Student: We have a 76-residue minibinder and its target, serine 3-dehydrogenase from Bacteroidota. How does the design sit?
Target: MKKAIIVGTTSGIGKGLAELLVEKQYQVGITGRRTERLEALTAQKPDFYISRTFDVTDTKETSDKLDALTAELGGLDLLIICSGTGDENNGLEFAVTISRQ
Starting design: GPPPYETINIYNFADGEVYYTEFDADEEEVEFEVVDSDGERLRFVYRRLSARRGSFRIRDSEGESRRVTFPLRRRR

Predicted starting complex, target first:
């Protein structure tokens, strides 16, 4: 089973991507700031989702939390960062952090 | 003027590579691909359903997935 992480899953866009990947038999790590929304999505298919609450704008802790989520999934084949309007710099900074590993 | 809808940004990381897609939610339809660590591609289709709803599907050689829908946000 392939493993994915989607950052920004509490937005409708990120949630939609996660649901489609589960239909393609991915196990999906879902992240975001709203724990209640992550728990609701996880409860729909608990064998396919693993959730972590964190804020991607806090780059100091992001790498550690992403590593922990990857370890809990048992690997990572696909990482998607999706965001809405006007915050491309945060997404790029997160991307640079990940690419260093 | 600028569109009244959000801009959607997708960063895809696999096997040391970074792929980037950007489009306005006001677009009628946009295809984009996501690449996994094995180099396999998932083709997504964004389609605007109304002023307030967008959708995604996966489209590949086996056909199309179910459509998932979501609310669209206006620009702030």
């Amino acid at each position: 089973m392939k493993k994915a992480i989607i950052v920004g899953t509490t937005s409708g866009i990120g949630k939609g991507l996660a649901e489609l990947l589960v239909e393609k038999q991915y196990q999906v790590g879902i992240t975001g700031r709203r724990t209640e929304r992550l728990e609701a999505l996880t409860a729909q298919k608990p064998d396919f989702y693993i959730s972590r609450t964190f804020d991607v704008t806090d780059t100091k802790e992001t790498s550690d939390k992403l590593d922990a989520l990857t370890a809990e999934l048992g690997g990572l084949d696909l990482l998607i960062i999706c965001s809405g309007t006007g915050d491309e710099n945060n997404g790029l900074e997160f991307a640079v952090t990940i690419s260093r590993q | 003027g600028p569109p009244p809808y959000e801009t959607i940004n997708i960063y895809n990381f696999a096997d040391g590579e970074v792929y980037y897609t950007e489009f306005d939610a006001d677009e009628e339809e946009v295809e984009f691909e996501v690449v996994d660590s094995d180099g396999e591609r998932l083709r997504f289709v964004y389609r605007r359903l109304s002023a307030r709803r967008g959708s995604f599907r996966i489209r590949d050689s086996e056909g199309e997935s179910r459509r998932v829908t979501f609310p669209l946000r206006r620009r702030r």

Tutor: The binder's first strand runs along the edge of a target strand, pairing backbone to backbone from T85 through S83 and I81 to L79. Beside it, the binder's sheet covers a target helix: F44, F56, V68 and F70 lie over I13, L17 and L20. Charges ring this greasy patch, with binder D36 facing K2 and D60 facing K24. Every structure here, and every verdict on binding, comes from a computer model judging predicted interfaces; nothing has been measured.

Student: Take the first variant, F32H with F44K. What do those phenylalanines do?

Tutor: F44, on strand 4, packs against L17 and L20, while F32, on strand 3, only grazes L17. The variant underperforms the reference in silico by a wide margin, so the starting design stays. The model no longer places the binder confidently, so there are no new contacts to read. A likely reason is that a charged lysine and a polar histidine suit this greasy patch poorly, though the pair can't be separated.

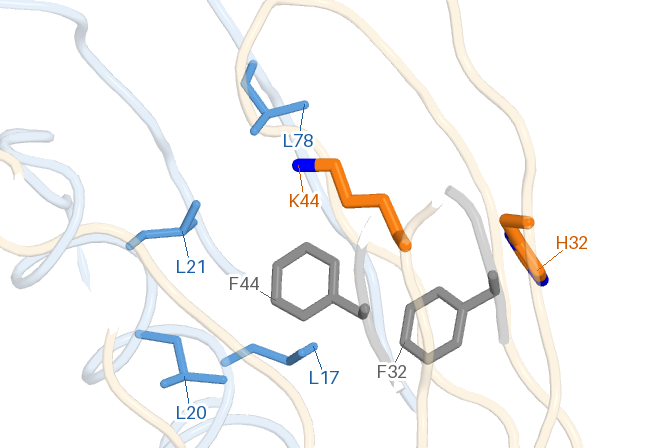
F44K and F32H near target L17, L20, L21 and L78, with old side chains gray, new ones orange and target residues blue. The close-ups each come from a single predicted structure, whose polar contacts are dashed; the text goes by what most predictions agree on, which may be fewer bonds.

Student: Next is P4F, in the loop before strand 1. Does P4 touch the target?

Tutor: Not steadily. Even so, the variant outperforms the reference in silico and becomes the new reference. F4 makes no steady contact either, so the contacts don't explain the gain.

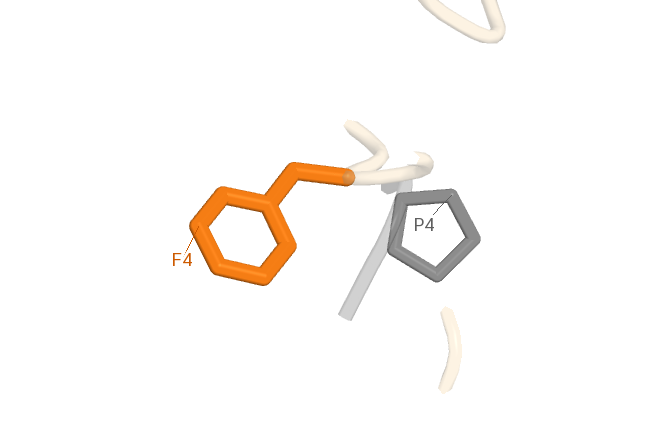
P4F on the binder, with no target residue close enough to be drawn.

Student: Now N12Q, F13L and R66E together. What is at stake?

Tutor: In the current reference's pose, strand 1 pairs two residues further along the target than in the starting design. F13 pairs with D77 and packs on L76, D77, L79 and I98. N12's side chain hydrogen-bonds to the backbone of D77, and R66, on strand 6, forms salt bridges with E19 and E23.

The variant underperforms by a wide margin in silico, and the reference stays. L13 keeps the backbone pairing and much of the packing, but Q12 merely brushes D77 and L78, and E66 has no salt bridge. Placing a negative charge near two target glutamates probably hurts, but three mutations share the blame.

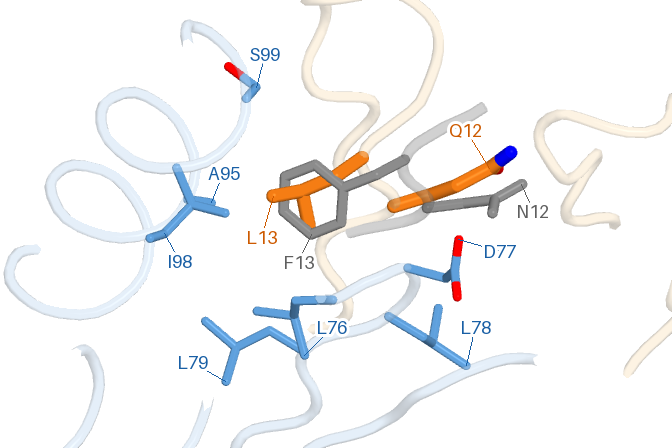
F13L and N12Q near target L76, D77, L78, L79, A95, I98 and S99.

Student: F70H stands alone. Where does F70 sit?

Tutor: On strand 6, packed against G12 and I13. The variant underperforms in silico, and the reference is kept. H70 touches the same two residues, so contact alone isn't the difference. Histidine is more polar than phenylalanine, which may make it a poorer partner for I13.

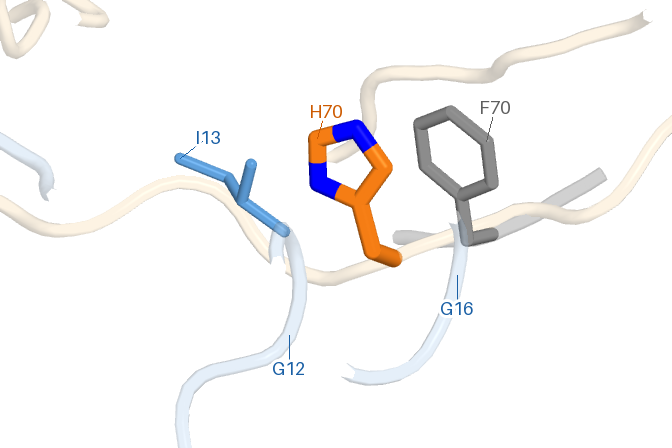
F70H near target G12, I13 and G16.

Student: What if position 70 stays greasy but loses its ring, as in F70I, with R66Q alongside?

Tutor: The old residues are the same F70, on G12 and I13, and R66, bridging E19 and E23. This variant also underperforms in silico and isn't carried forward. I70 still packs on G12 and I13, while Q66 only skims L20 and E23. Neutral glutamine can't form R66's salt bridges, a plausible cost, but the loss of the ring may matter too.

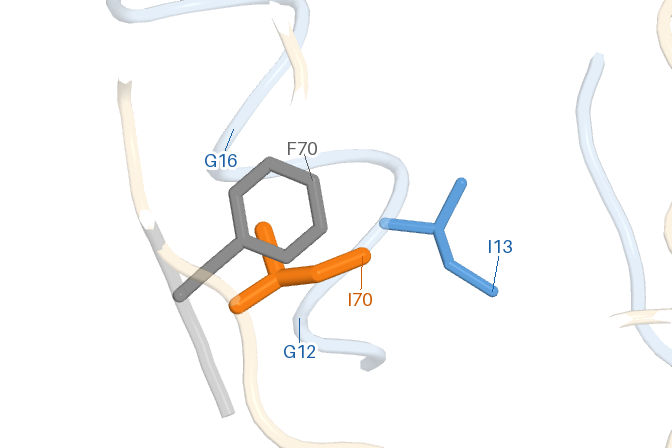
F70I near target G12, I13 and G16.

Student: Y11S and S65D come next. What does Y11 contribute?

Tutor: Y11, mid-strand 1, pairs with L79 through its backbone and packs its side chain on L79 and A95. S65 lies only lightly near L20 and K24. The variant underperforms in silico, leaving the reference in place. S11 pairs with I81 instead and loses the packing, while D65 gains no steady contact. Serine is probably too small and polar to replace tyrosine here, though S65D could contribute.

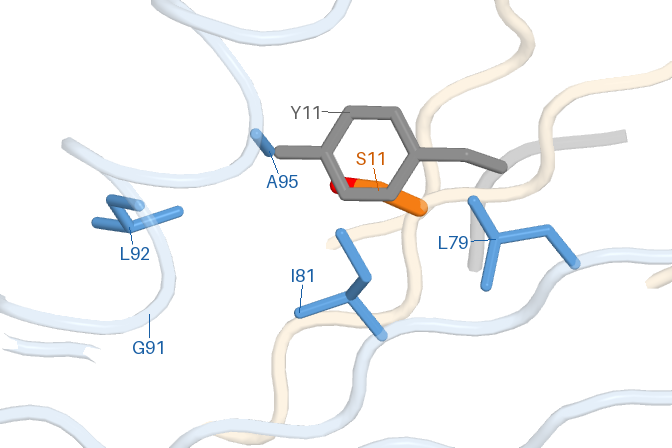
Y11S near target L79, I81, G91, L92 and A95.

Student: Then E6Q, S65E and F70W, another aromatic at 70?

Tutor: E6 packs on I13 from strand 1, S65 is again peripheral, and F70 covers G12 and I13. In silico the variant falls far short of the reference, which remains. Q6 moves to S83, E65 touches nothing steadily, and W70 keeps F70's neighbors. Tryptophan's extra bulk may be unwelcome beside I13, but the trio can't be untangled.

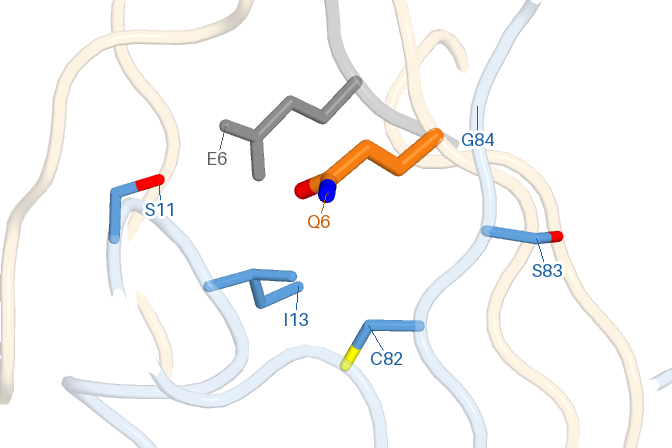
E6Q near target S11, I13, C82, S83 and G84.

Student: Y11L and F13N change two neighbors on the same face. What happens?

Tutor: Y11 packs on L79 and A95; F13 packs on L76, D77, L79 and I98; both also pair through their backbones. The variant underperforms in silico by a large margin and is dropped. L11 keeps its pairing and L79 but loses A95. N13 loses all the old packing and the pairing with D77, leaving a side-chain hydrogen bond to the backbone of S99. Small, polar asparagine probably can't replace F13's greasy surface.

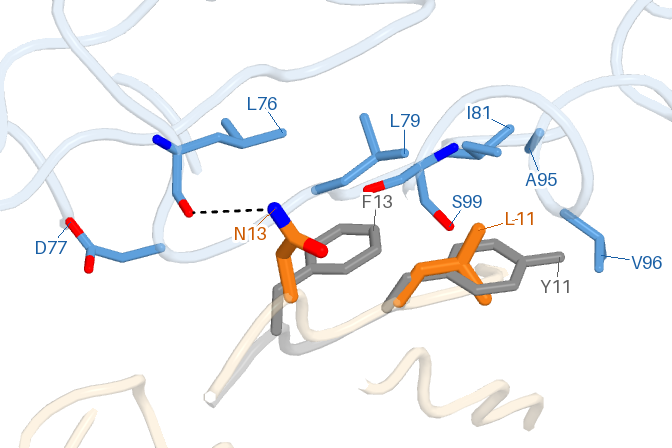
Y11L and F13N near target L76, D77, L79, I81, A95, V96 and S99.

Student: T7V looks gentle: similar size, no hydroxyl. What does T7 touch?

Tutor: Only light contact with I81, C82 and S83, from strand 1. Yet the variant underperforms greatly in silico, and the reference stands. V7 lies against the same three residues, and Y11, N12 and F13 even gain packing nearby. The contacts don't explain this loss.

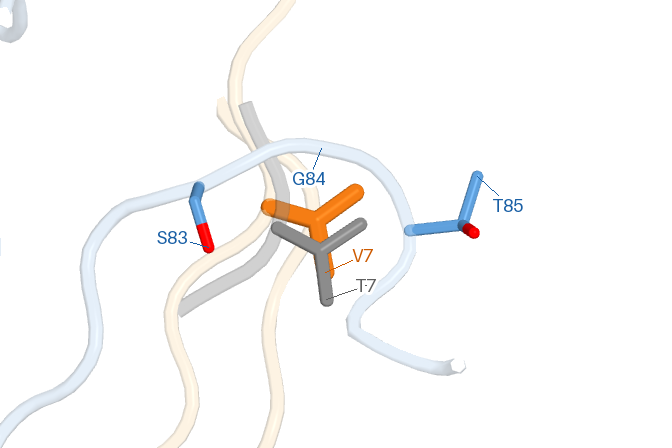
T7V near target S83, G84 and T85.

Student: V68F enlarges a greasy residue on strand 6. Is there room?

Tutor: V68 packs on G16 and L20. Its replacement leaves the variant far behind the reference in silico, so V68 stays. F68 meets G12 and G16 but loses L20. The likeliest reading is that a large, stiff ring fits poorly where valine was snug.

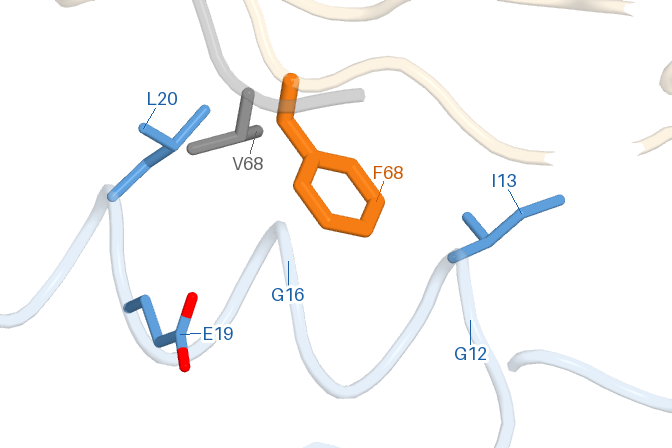
V68F near target G12, I13, G16, E19 and L20.

Student: Y11L returns, now with F13K and L42N. Which contacts are at risk?

Tutor: Y11's packing on L79 and A95, F13's on L76, D77, L79 and I98, and L42's on Y26 from strand 4. The variant underperforms in silico, so the reference is unchanged. L11 holds L79 and A95 and adds I98. K13 keeps the backbone pairing and I98, and its side chain hydrogen-bonds to the backbone of S99. N42 loses Y26. Lysine's charge probably replaces F13's greasy contacts poorly, but no single mutation can be blamed.

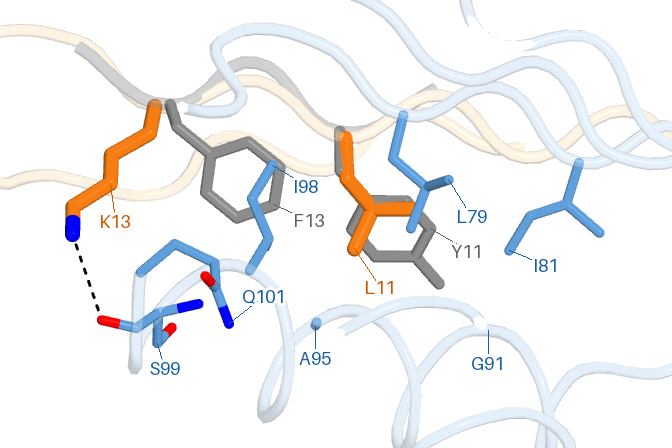
Y11L and F13K near target L79, I81, G91, A95, I98, S99 and Q101.

Student: Y5H, D36E and R57E are next. Are these positions busy?

Tutor: Only D36, on strand 3, which packs on K2 and forms a salt bridge with it. Y5 has no steady contact, and R57 hardly meets L20. The variant outperforms the reference in silico and replaces it. H5 now pairs with T85 through its backbone and packs on it. E36 keeps the K2 salt bridge and adds contact and a hydrogen bond with Y26; E57 touches nothing steadily. Glutamate's extra length may help it serve both K2 and Y26, but the credit is shared.

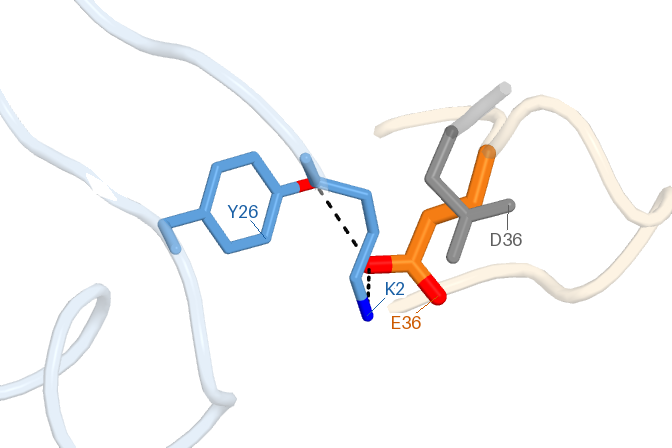
D36E near target K2 and Y26.

Student: On that new reference, what about N9R and I58M?

Tutor: N9 pairs with I81 and packs on L92; I58, on strand 5, packs on L20 and K24. The variant outperforms in silico and becomes the reference. R9 and M58 keep those same contacts, while Y11 gains L79 and D60 packs on K24. So little changes that the contacts give no clear reason, and neither mutation can be singled out.

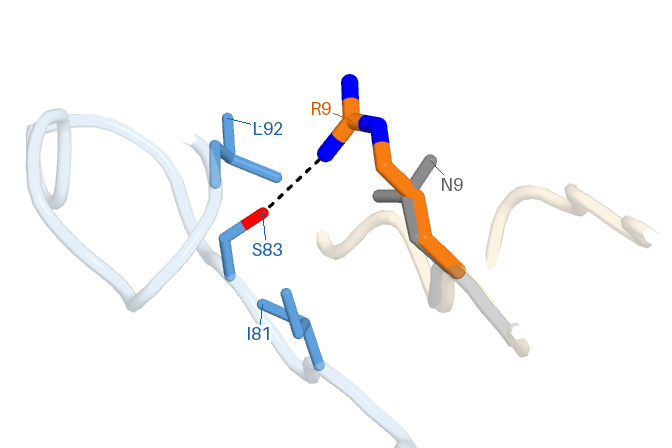
N9R near target I81, S83 and L92.

Student: V34S and F56Q both make greasy residues polar. What did they cover?

Tutor: V34 packs on L78, and F56 on I13, L17 and L20. The variant underperforms by a wide margin in silico, and the reference holds. No reliable placement emerges, so new contacts can't be read. Polar side chains probably cover those greasy residues poorly, with the two effects inseparable.

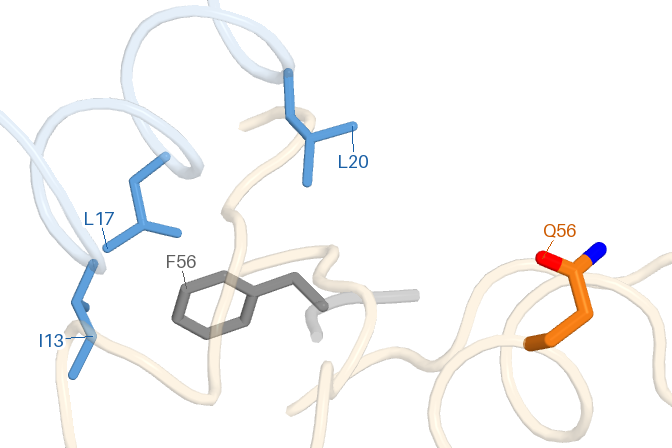
F56Q near target I13, L17 and L20.

Student: V68F comes back with M58V and D60T. What do the other two give up?

Tutor: M58 packs on L20 and K24, D60 packs on K24 and forms a salt bridge with it, and V68 sits on G16 and L20. In silico the variant lands far below the reference and goes no further. V58 keeps only L20, T60 touches K24 without the salt bridge, and F68 holds G16 and L20. H5 also loses its pairing with T85. Losing D60's charge opposite K24 is one plausible cost among three changes.

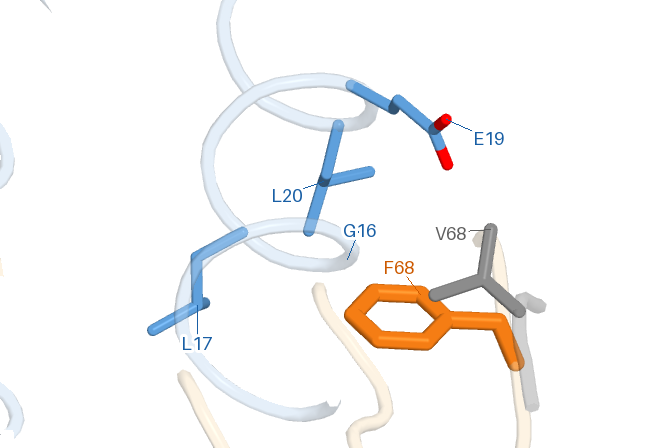
V68F near target G16, L17, E19 and L20.

Student: Finally, R9H and V68R. Can position 68 take a charge?

Tutor: R9 pairs with I81 and packs on L92, and V68 covers G16 and L20. The variant matches the reference in silico, so the reference stays. H9 keeps R9's contacts. R68 gives up G16 but keeps L20 and forms salt bridges with E19 and E23. That opposite charge may offset the lost greasy contact.

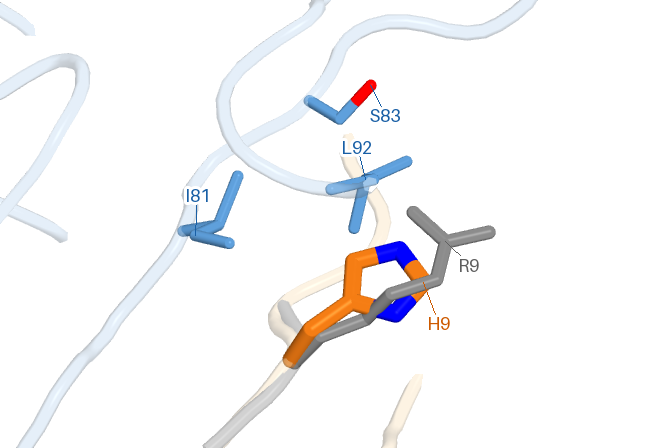
R9H near target I81, S83 and L92.

Student: So which design ends up best?

Tutor: The reference carrying P4F, Y5H, D36E, R57E, N9R and I58M. It far outperforms the starting design in silico, with a confident predicted interface.
Final design: GPPFHETIRIYNFADGEVYYTEFDADEEEVEFEVVESDGERLRFVYRRLSARRGSFEMRDSEGESRRVTFPLRRRR

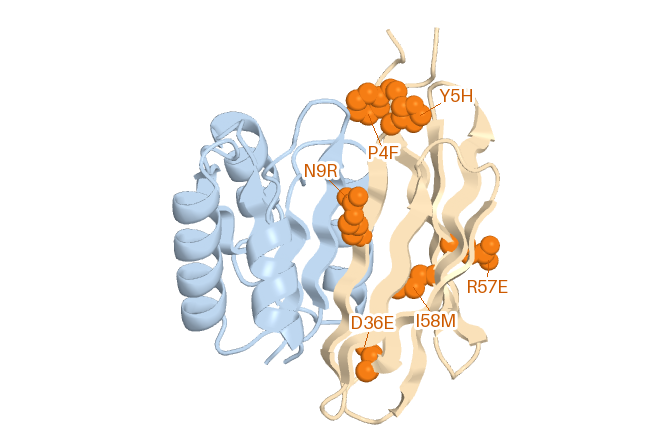
The whole final complex, with target pale blue, binder pale orange and the side chains that differ from the start as orange spheres.

Student: What does this target want from a binder?

Tutor: The predictions favor a first strand that pairs with the target's edge from D77 to T85, with aromatic Y11 and F13 over L79, A95 and I98. T7 is best left alone, for reasons the contacts don't show. Over the helix, they favor greasy F44 and F56 on I13, L17 and L20, and phenylalanine at 70: histidine alone does worse there, and isoleucine and tryptophan fail in mixed variants. Position 68 suits valine, possibly arginine, but not phenylalanine.

Around the rim, charges should oppose the target's: acids at 36 and 60 for K2 and K24, and arginine at 66 for E19 and E23. Avoid polar swaps in the greasy center and negative charge near those glutamates, remembering that much of this evidence comes from combined mutations.